Side-chain choices in a minibinder for a shark cystatin-like protein

The target is a cystatin-like protein from sharks (Selachii), or possibly one domain of it. Its sequence is: MCTCRVLAVVLAAVCAQTCESPKPSMMGGVERVSVDHPEVLKAAQFAVAEYNKASNDMFASKIVRIVSAQQQAVAGMKYIFEVELGRTQCKQSEVHDLETCDFAATPQKTFCNFVVLSVPWRGQMSLTKTTCRPSNN

The binder is a 79-residue miniprotein that meets the target with two helices. Its starting sequence is: GQAERDERMLNQMERDFFKVLRIRMKYKERLARSPPGSSDARHARQMIRAYGEILGEMAQEYMEYLREAEARAAARAAQ

Structure prediction before any mutation:
Amino acid sequence: MCTCRVLAVVLAAVCAQTCESPKPSMMGGVERVSVDHPEVLKAAQFAVAEYNKASNDMFASKIVRIVSAQQQAVAGMKYIFEVELGRTQCKQSEVHDLETCDFAATPQKTFCNFVVLSVPWRGQMSLTKTTCRPSNN
Amino acid sequence: GQAERDERMLNQMERDFFKVLRIRMKYKERLARSPPGSSDARHARQMIRAYGEILGEMAQEYMEYLREAEARAAARAAQ
């Protein structure tokens, strides 16, 4: 016996009635997004956590400022960040809450571009690209 | 077997689709409660559009997988 799939029936009905299909453009355009919204800020904080885990620095770095944030709808939500990081006084092995860590007196600053793929309906987030350079001015 | 793997994949794709639909509906509700021209209204419209694009991609991938799974089932039934 055939398995009846509700979603297949709904989508077939939409297609049969359609004059407005979902756009064939499967990659949405890149658009700026405000970091004031929790889901965007969470993605930026995730990128920094992954950066610290991959870093050989004894001390954790945290966000000085988010220079820009962009998003793109793909097979998830892709966030593209430009951030400046500053070294904190907290050793990575001892940090419990990065936001409570004070910056070092003259923090070494690093300019980073991060790409984060967020798939919140699967509870997944991954840092897919990291490019960092010292902030030499 | 393959039939069982296909069933699990289709079920997962359906669950994911309806989860994203629910997310998009929450932004529609936020938009309805937001003052016109506000930052919250602009953000809600941005998210409704973005998740609409994601749903379109998911629907296309789902229909393609379903077609392939049905072809495999038909081939298996034929021997």

The site on the target includes an N-terminal stretch with R5 and the helical residues L7, A8 and L11, a largely loop region from K23 to V40, a strand-and-loop surface from Q71 to Y79, and a loop bearing W121 and R122. All structures and binding effects described here come from computation, and none has been measured in a laboratory.

Design 1. Binder Y51, in the second helix, rests against target M77. What does Y51→R do?

Prediction: The mutation is predicted to impair binding severely, so Y51 stays. The binder can no longer be placed reliably on the target, leaving no new contacts to interpret. A charged side chain probably suits the nonpolar methionine much less than an aromatic ring does.

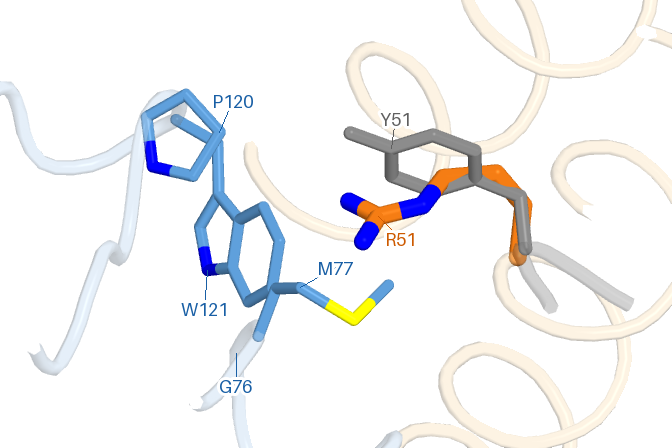
Binder Y51→R, with the old side chain in gray, the new one in orange, and target G76, M77, P120 and W121 in blue. Each close-up shows one of several predicted models, with close polar atoms joined by dashes; the text goes by what most predictions agree on, which may be fewer bonds.

Design 2. Binder H43 lies against target H37 and hydrogen-bonds to E39, while binder E53 only grazes target G28 and A73. How do H43→Y and E53→R fare together?

Prediction: Predicted affinity is about the same, and neither is kept. Y43 repeats the histidine's contacts, while R53 lies along target S25, G28 and A73 and hydrogen-bonds to the S25 backbone. The mutations may each matter little, or they may offset one another.

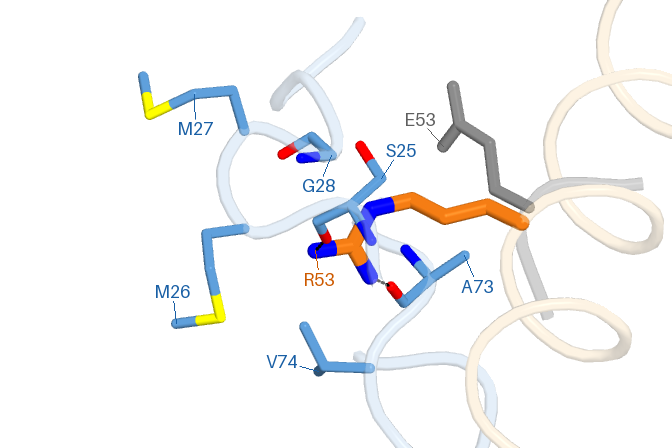
Binder E53→R near target S25, G28 and A73.

Design 3. In the first helix, binder E14 forms a salt bridge with target R5 and touches L7, and binder I23 contacts target W121. What follows from E14→Q with I23→V?

Prediction: This design is predicted to bind more weakly and is set aside. No dependable arrangement of the complex emerges. Removing the charge or shortening the side chain beside the tryptophan could be responsible, but the pair cannot tell us which.

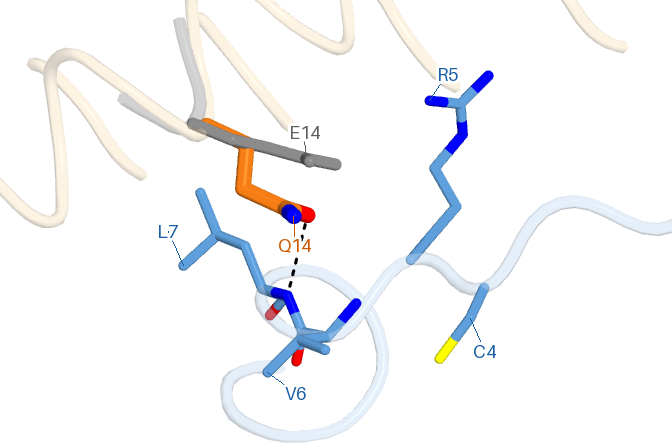
Binder E14→Q beside target C4, R5, V6 and L7.

Design 4. Binder M47, in the second helix, has only marginal contact with target E39 and Q71. What is the effect of M47→R?

Prediction: Computed binding is essentially unchanged, and M47 stays. The arginine forms a salt bridge with target E39 and hydrogen bonds with Q71 and Y79. The cost of stripping water from these polar groups may cancel what their pairing gains.

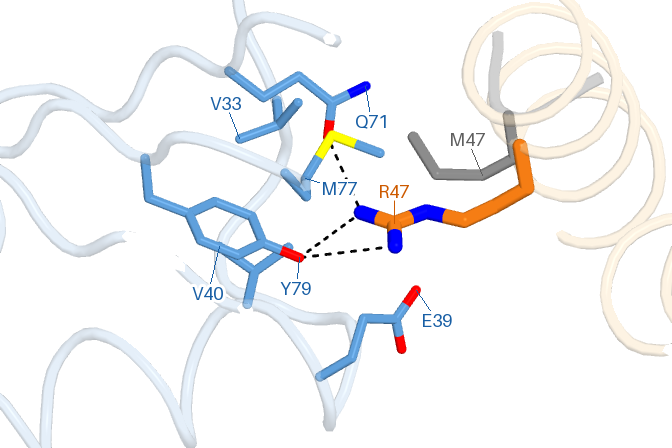
Binder M47→R among target E39, Q71 and Y79.

Design 5. Binder M47 still just brushes target E39 and Q71. What about an aromatic ring, M47→F?

Prediction: This too is computed to be neutral and is not retained. F47 meets target V33, H37 and Q71. Nearby, binder Y27 and R30 gain contact with target H37, and binder H43 with target S34. The added contacts do not explain the flat result.

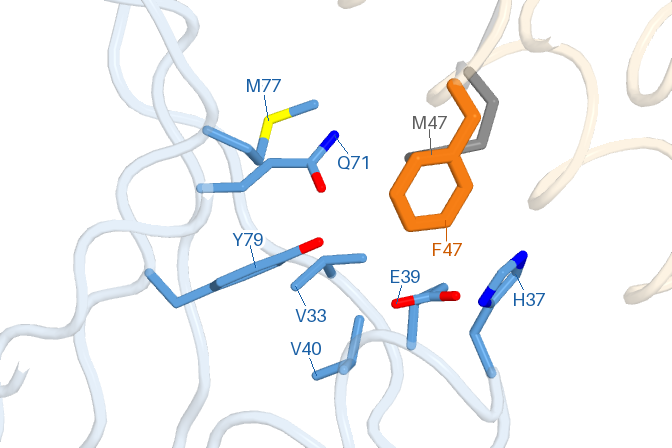
Binder M47→F near target V33, H37 and Q71.

Design 6. Binder Y27 hydrogen-bonds to target E39, and binder A50 sits at the edge of contact with target E31, Q71, A73 and M77. What happens with Y27→F and A50→S?

Prediction: The pair is predicted to leave binding much as it is, and both are dropped. F27 touches target E39 without the hydrogen bond, while binder R30 gains a salt bridge to that glutamate and binder H43 leans on it. S50 hydrogen-bonds to target E31 and Q71 and touches M77. Polar gains and losses may roughly balance.

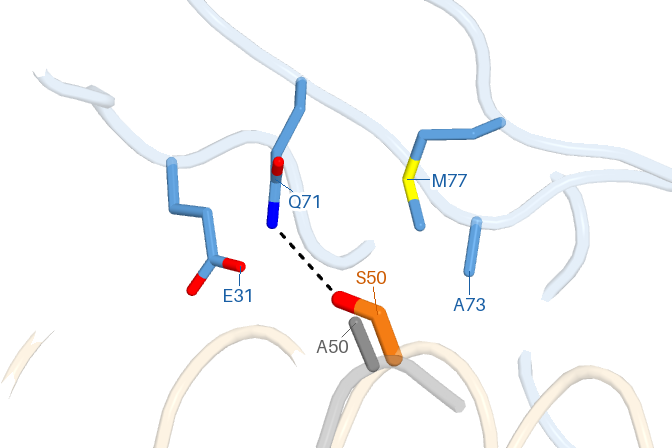
Binder A50→S with target E31, Q71, A73 and M77.

Design 7. Binder D16, in the first helix, contacts target W121 and forms a salt bridge with R122. Does D16→E make a difference?

Prediction: Predicted affinity hardly moves, so D16 remains. The glutamate keeps the salt bridge and the tryptophan contact, suggesting that either length of acid serves here.

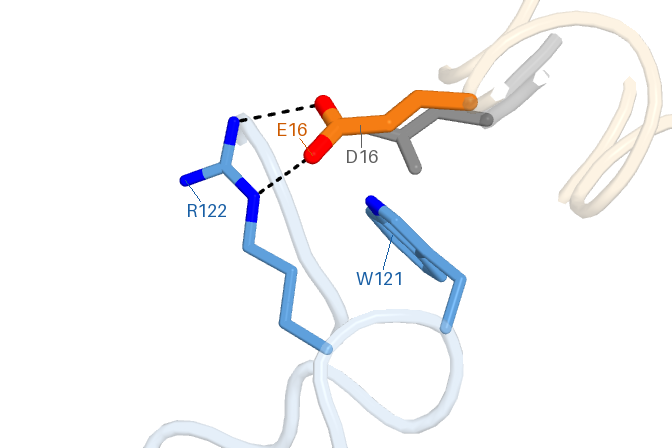
Binder D16→E beside target W121 and R122.

Design 8. Binder H43, in the second helix, touches target H37 and hydrogen-bonds to E39. What does H43→F do?

Prediction: It is predicted to improve binding, and this becomes the best design so far. F43 nestles among target V33, H37, E39 and V40. Binder R30 and S39 gain hydrogen bonds to target H37, and R30 also forms a salt bridge with target E39. A nonpolar ring plausibly suits the valines. The tyrosine in design 2 keeps the histidine's polar arrangement instead, although its companion mutation clouds that comparison.

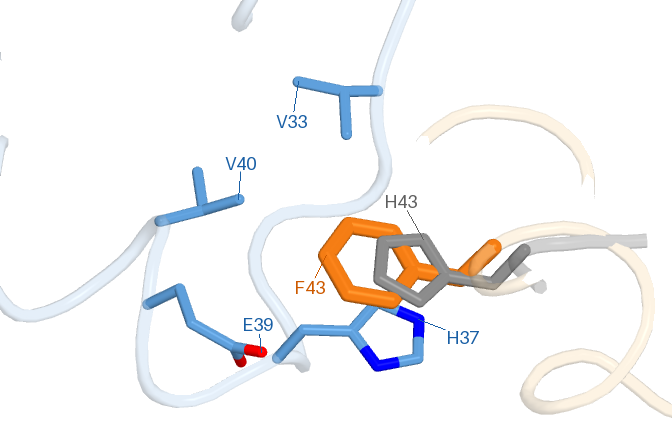
Binder H43→F among target V33, H37, E39 and V40.

Design 9. With F43 now in the binder, its E14 still pairs with target R5 and touches L7. How does E14→Q fare alone?

Prediction: The design is predicted to bind about as tightly, and E14 is retained. Q14 touches target L7 but gives up R5, so the salt bridge appears dispensable. This points toward I23→V, or the combination, as the trouble in design 3, though that design lacks F43.

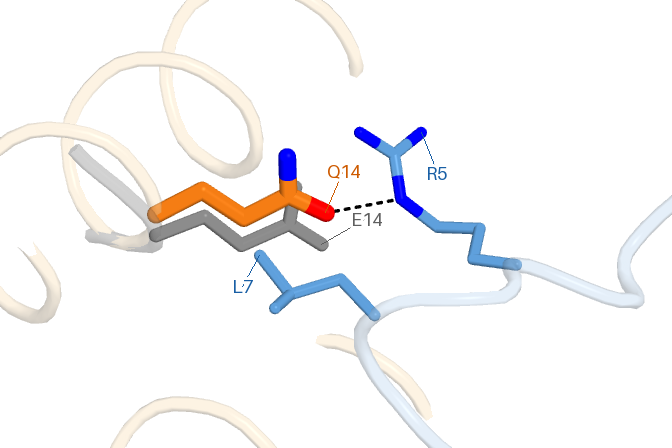
Binder E14→Q with target R5 and L7.

Design 10. Binder A69, late in the second helix, touches target M1. What comes of A69→V?

Prediction: There is no appreciable change in predicted binding, and A69 stays. The valine has no lasting contact with the target, which suggests that this position contributes little.

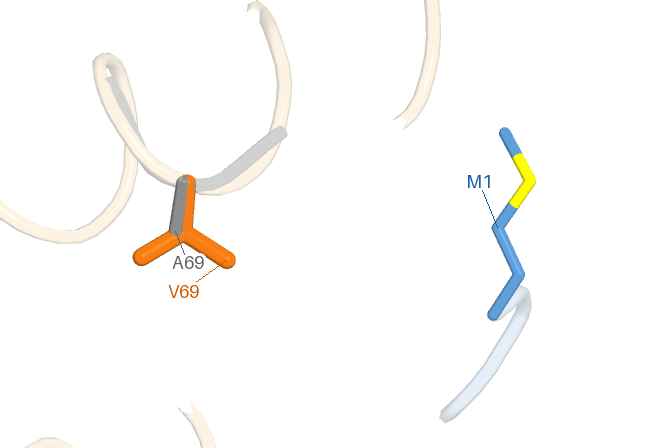
Binder A69→V near target M1.

Design 11. Binder G56, in the second helix, has no consistent partner on the target. What does G56→A do?

Prediction: The mutation is computed to be neutral and is left out. The new methyl group reaches target P24, and alanine generally favors a helix more than glycine does, but neither effect seems large enough to register.

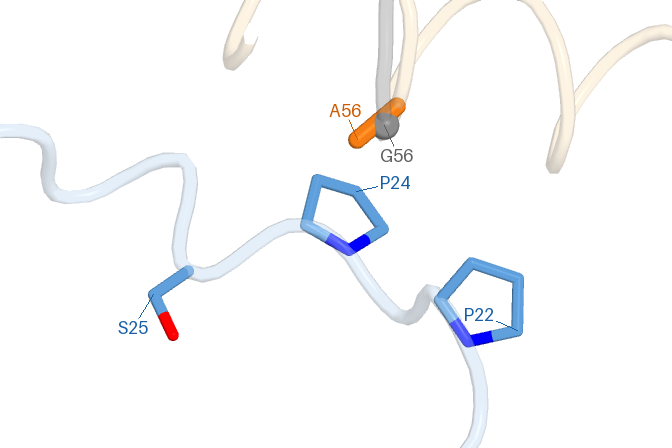
Binder G56→A near target P22, P24 and S25.

Design 12. One turn farther along, binder Q60 skims target P24 and S25. How does Q60→R compare?

Prediction: This design is a better predicted binder, and R60 is carried forward. The arginine settles against target S25. No salt bridge appears, so its longer reach toward the loop may be what helps.

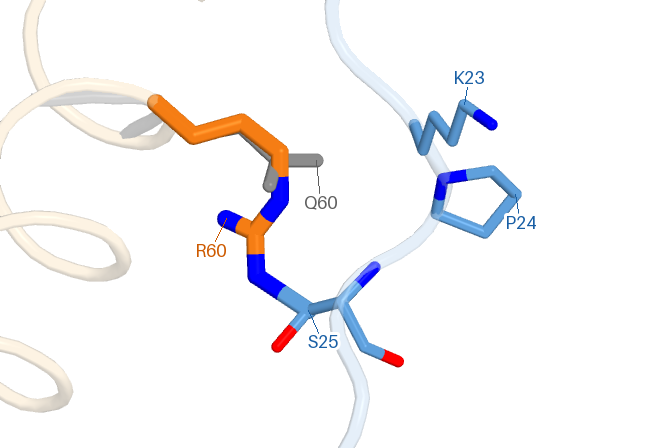
Binder Q60→R beside target K23, P24 and S25.

Design 13. Binder E53, in the second helix, makes glancing contact with target G28 and A73. What is the effect of E53→F?

Prediction: Predicted affinity is higher, and F53 joins the best design so far. The ring lies against target M27, G28 and A73. This uncharged patch probably prefers a flat, nonpolar partner, which also fits the lack of gain when arginine occupies the position in design 2.

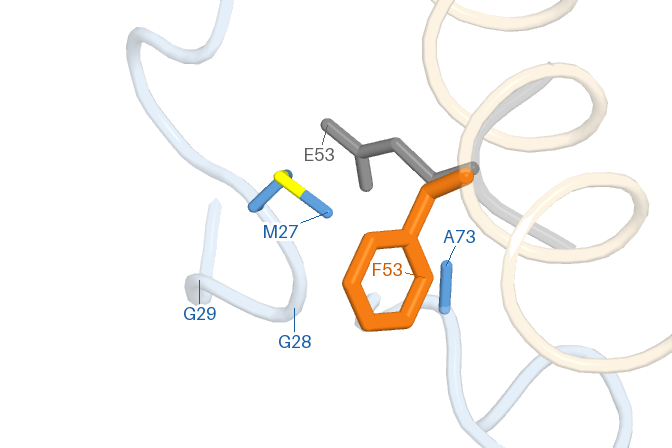
Binder E53→F with target M27, G28, G29 and A73.

Design 14. Binder Q46, in the second helix, lies against target E31 and hydrogen-bonds to the backbone of R32. What happens with Q46→Y?

Prediction: The mutation is computed to be unfavorable, so Q46 stays. The tyrosine touches target E31 and Q71 but lacks the backbone bond. Binder R49 also loses its salt bridge to target E31, while binder A50 and F53 lose contact with target M77 and G28, respectively. The bulky ring likely disturbs the fit of this stretch of helix.

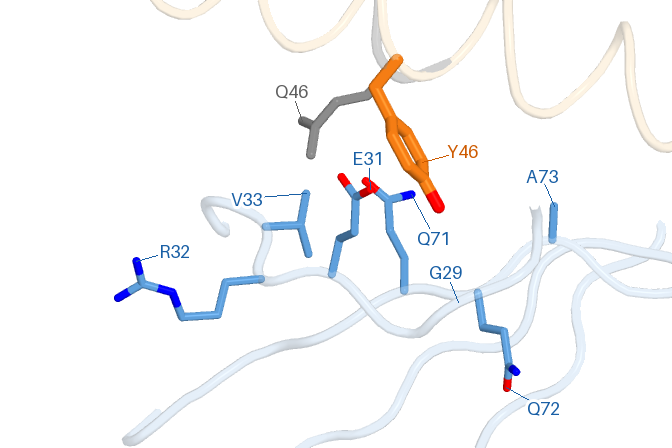
Binder Q46→Y near target E31, R32 and Q71.

Design 15. Binder E7, in the first helix, forms a salt bridge with target R5, while binder E57, in the second, now has no stable target contact. What follows from E7→T with E57→R?

Prediction: The design is predicted to bind more tightly, and both mutations are kept. T7 scarcely reaches target R5, and R57 rests on target A75. Binder F53 slips away from target M27 and A73, and binder D16 sits less closely against target R122. The arginine's new contact may help, but the contacts do not readily explain the gain, and neither mutation can be credited alone.

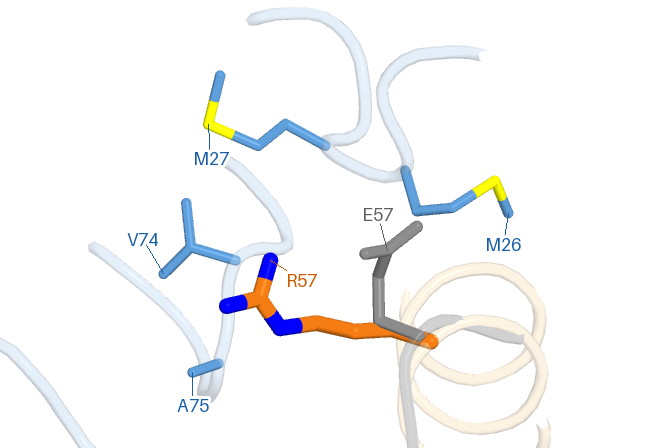
Binder E57→R near target M26, M27, V74 and A75.

Design 16. Binder A59, in the second helix, contacts target L11. What does A59→Y do?

Prediction: Predicted affinity stays level, and A59 remains. The tyrosine spans target L11, A12 and C15. Binder F17 gains target V14, and binder F18 gains target V10 and L11. However, binder F17 and Y62 lose target L7, and binder M63 loses target L11. The target helix seems to trade one nonpolar fit for another.

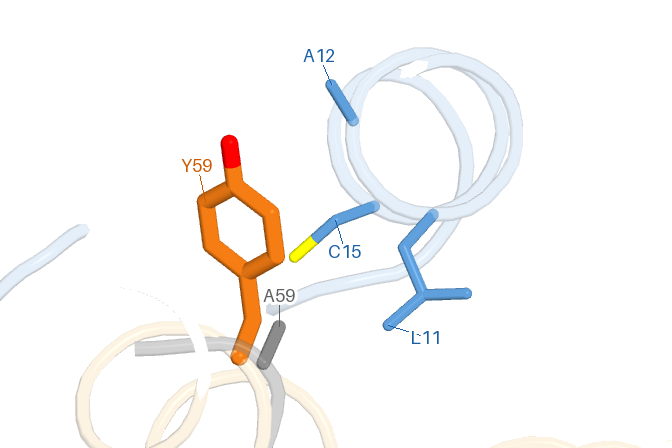
Binder A59→Y beside target L11, A12 and C15.

Design 17. Binder Y62 covers L7, A8 and L11 on that same target helix. How does Y62→V fare?

Prediction: It is a comparable predicted binder and is not adopted. The valine only brushes target L11. Binder L10, N11 and E14 lose interactions with target R5, while binder F17 gains target V14. The contacts leave unexplained why these losses cost so little.

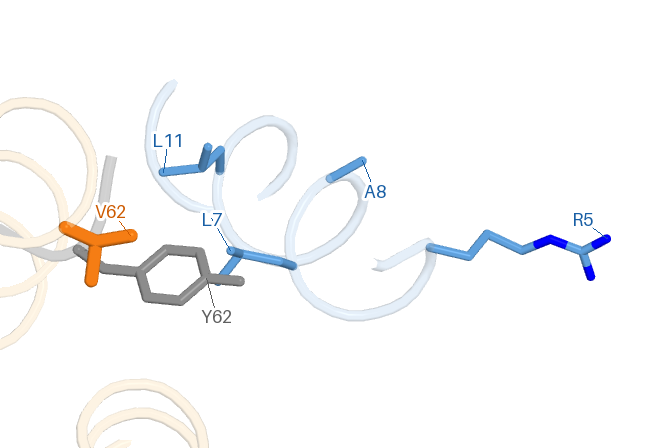
Binder Y62→V with target R5, L7, A8 and L11.

Design 18. Binder K19, in the first helix, lies against target W121. Does K19→R make a difference?

Prediction: Computed binding is much the same, and K19 stays. Arginine rests on the same tryptophan, probably because both residues offer the ring a long, positively charged side chain.

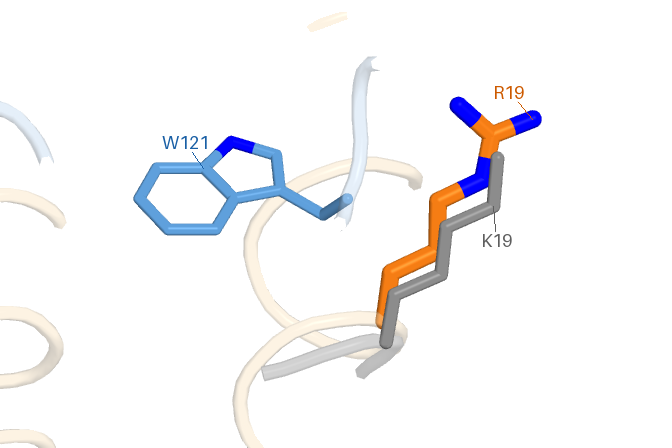
Binder K19→R beside target W121.

The best design overall is design 15, which carries E7→T, H43→F, E53→F, E57→R and Q60→R. It is a far better predicted binder than the start, and its interface is modelled with confidence. Its sequence is: GQAERDTRMLNQMERDFFKVLRIRMKYKERLARSPPGSSDARFARQMIRAYGFILGRMAREYMEYLREAEARAAARAAQ

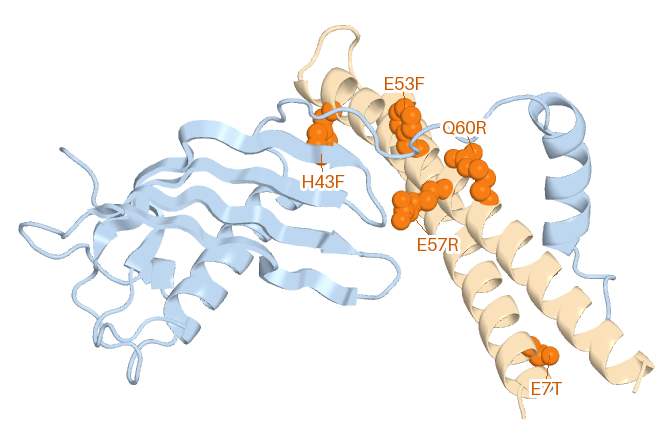
The whole final complex, with the target in pale blue, the binder in pale orange, and side chains that differ from the start as orange spheres.

The predictions favor a nonpolar center, with binder Y51 and I54 against the target surface formed by A73, M77 and W121, and binder V20 and I23 also meeting that tryptophan. Along the second helix, they favor phenylalanine at binder position 43, beside target H37 and V40, and at position 53, over target G28. They also favor arginine at binder position 60, near target S25 and M26, and binder R57 and T7 as a pair. Glutamine suits binder position 46, where it reaches the backbone of target R32.

The changes to avoid, by these predictions, are arginine at binder position 51, tyrosine at 46, and possibly a shorter side chain at 23. Contacts with the target's N-terminal stretch are more forgiving, and extra polar bonds at binder positions 47 and 50 bring no computed gain in the designs tried. Above all, the predictions favor aromatic rings on the target's nonpolar patches, placed so that the neighboring polar contacts survive.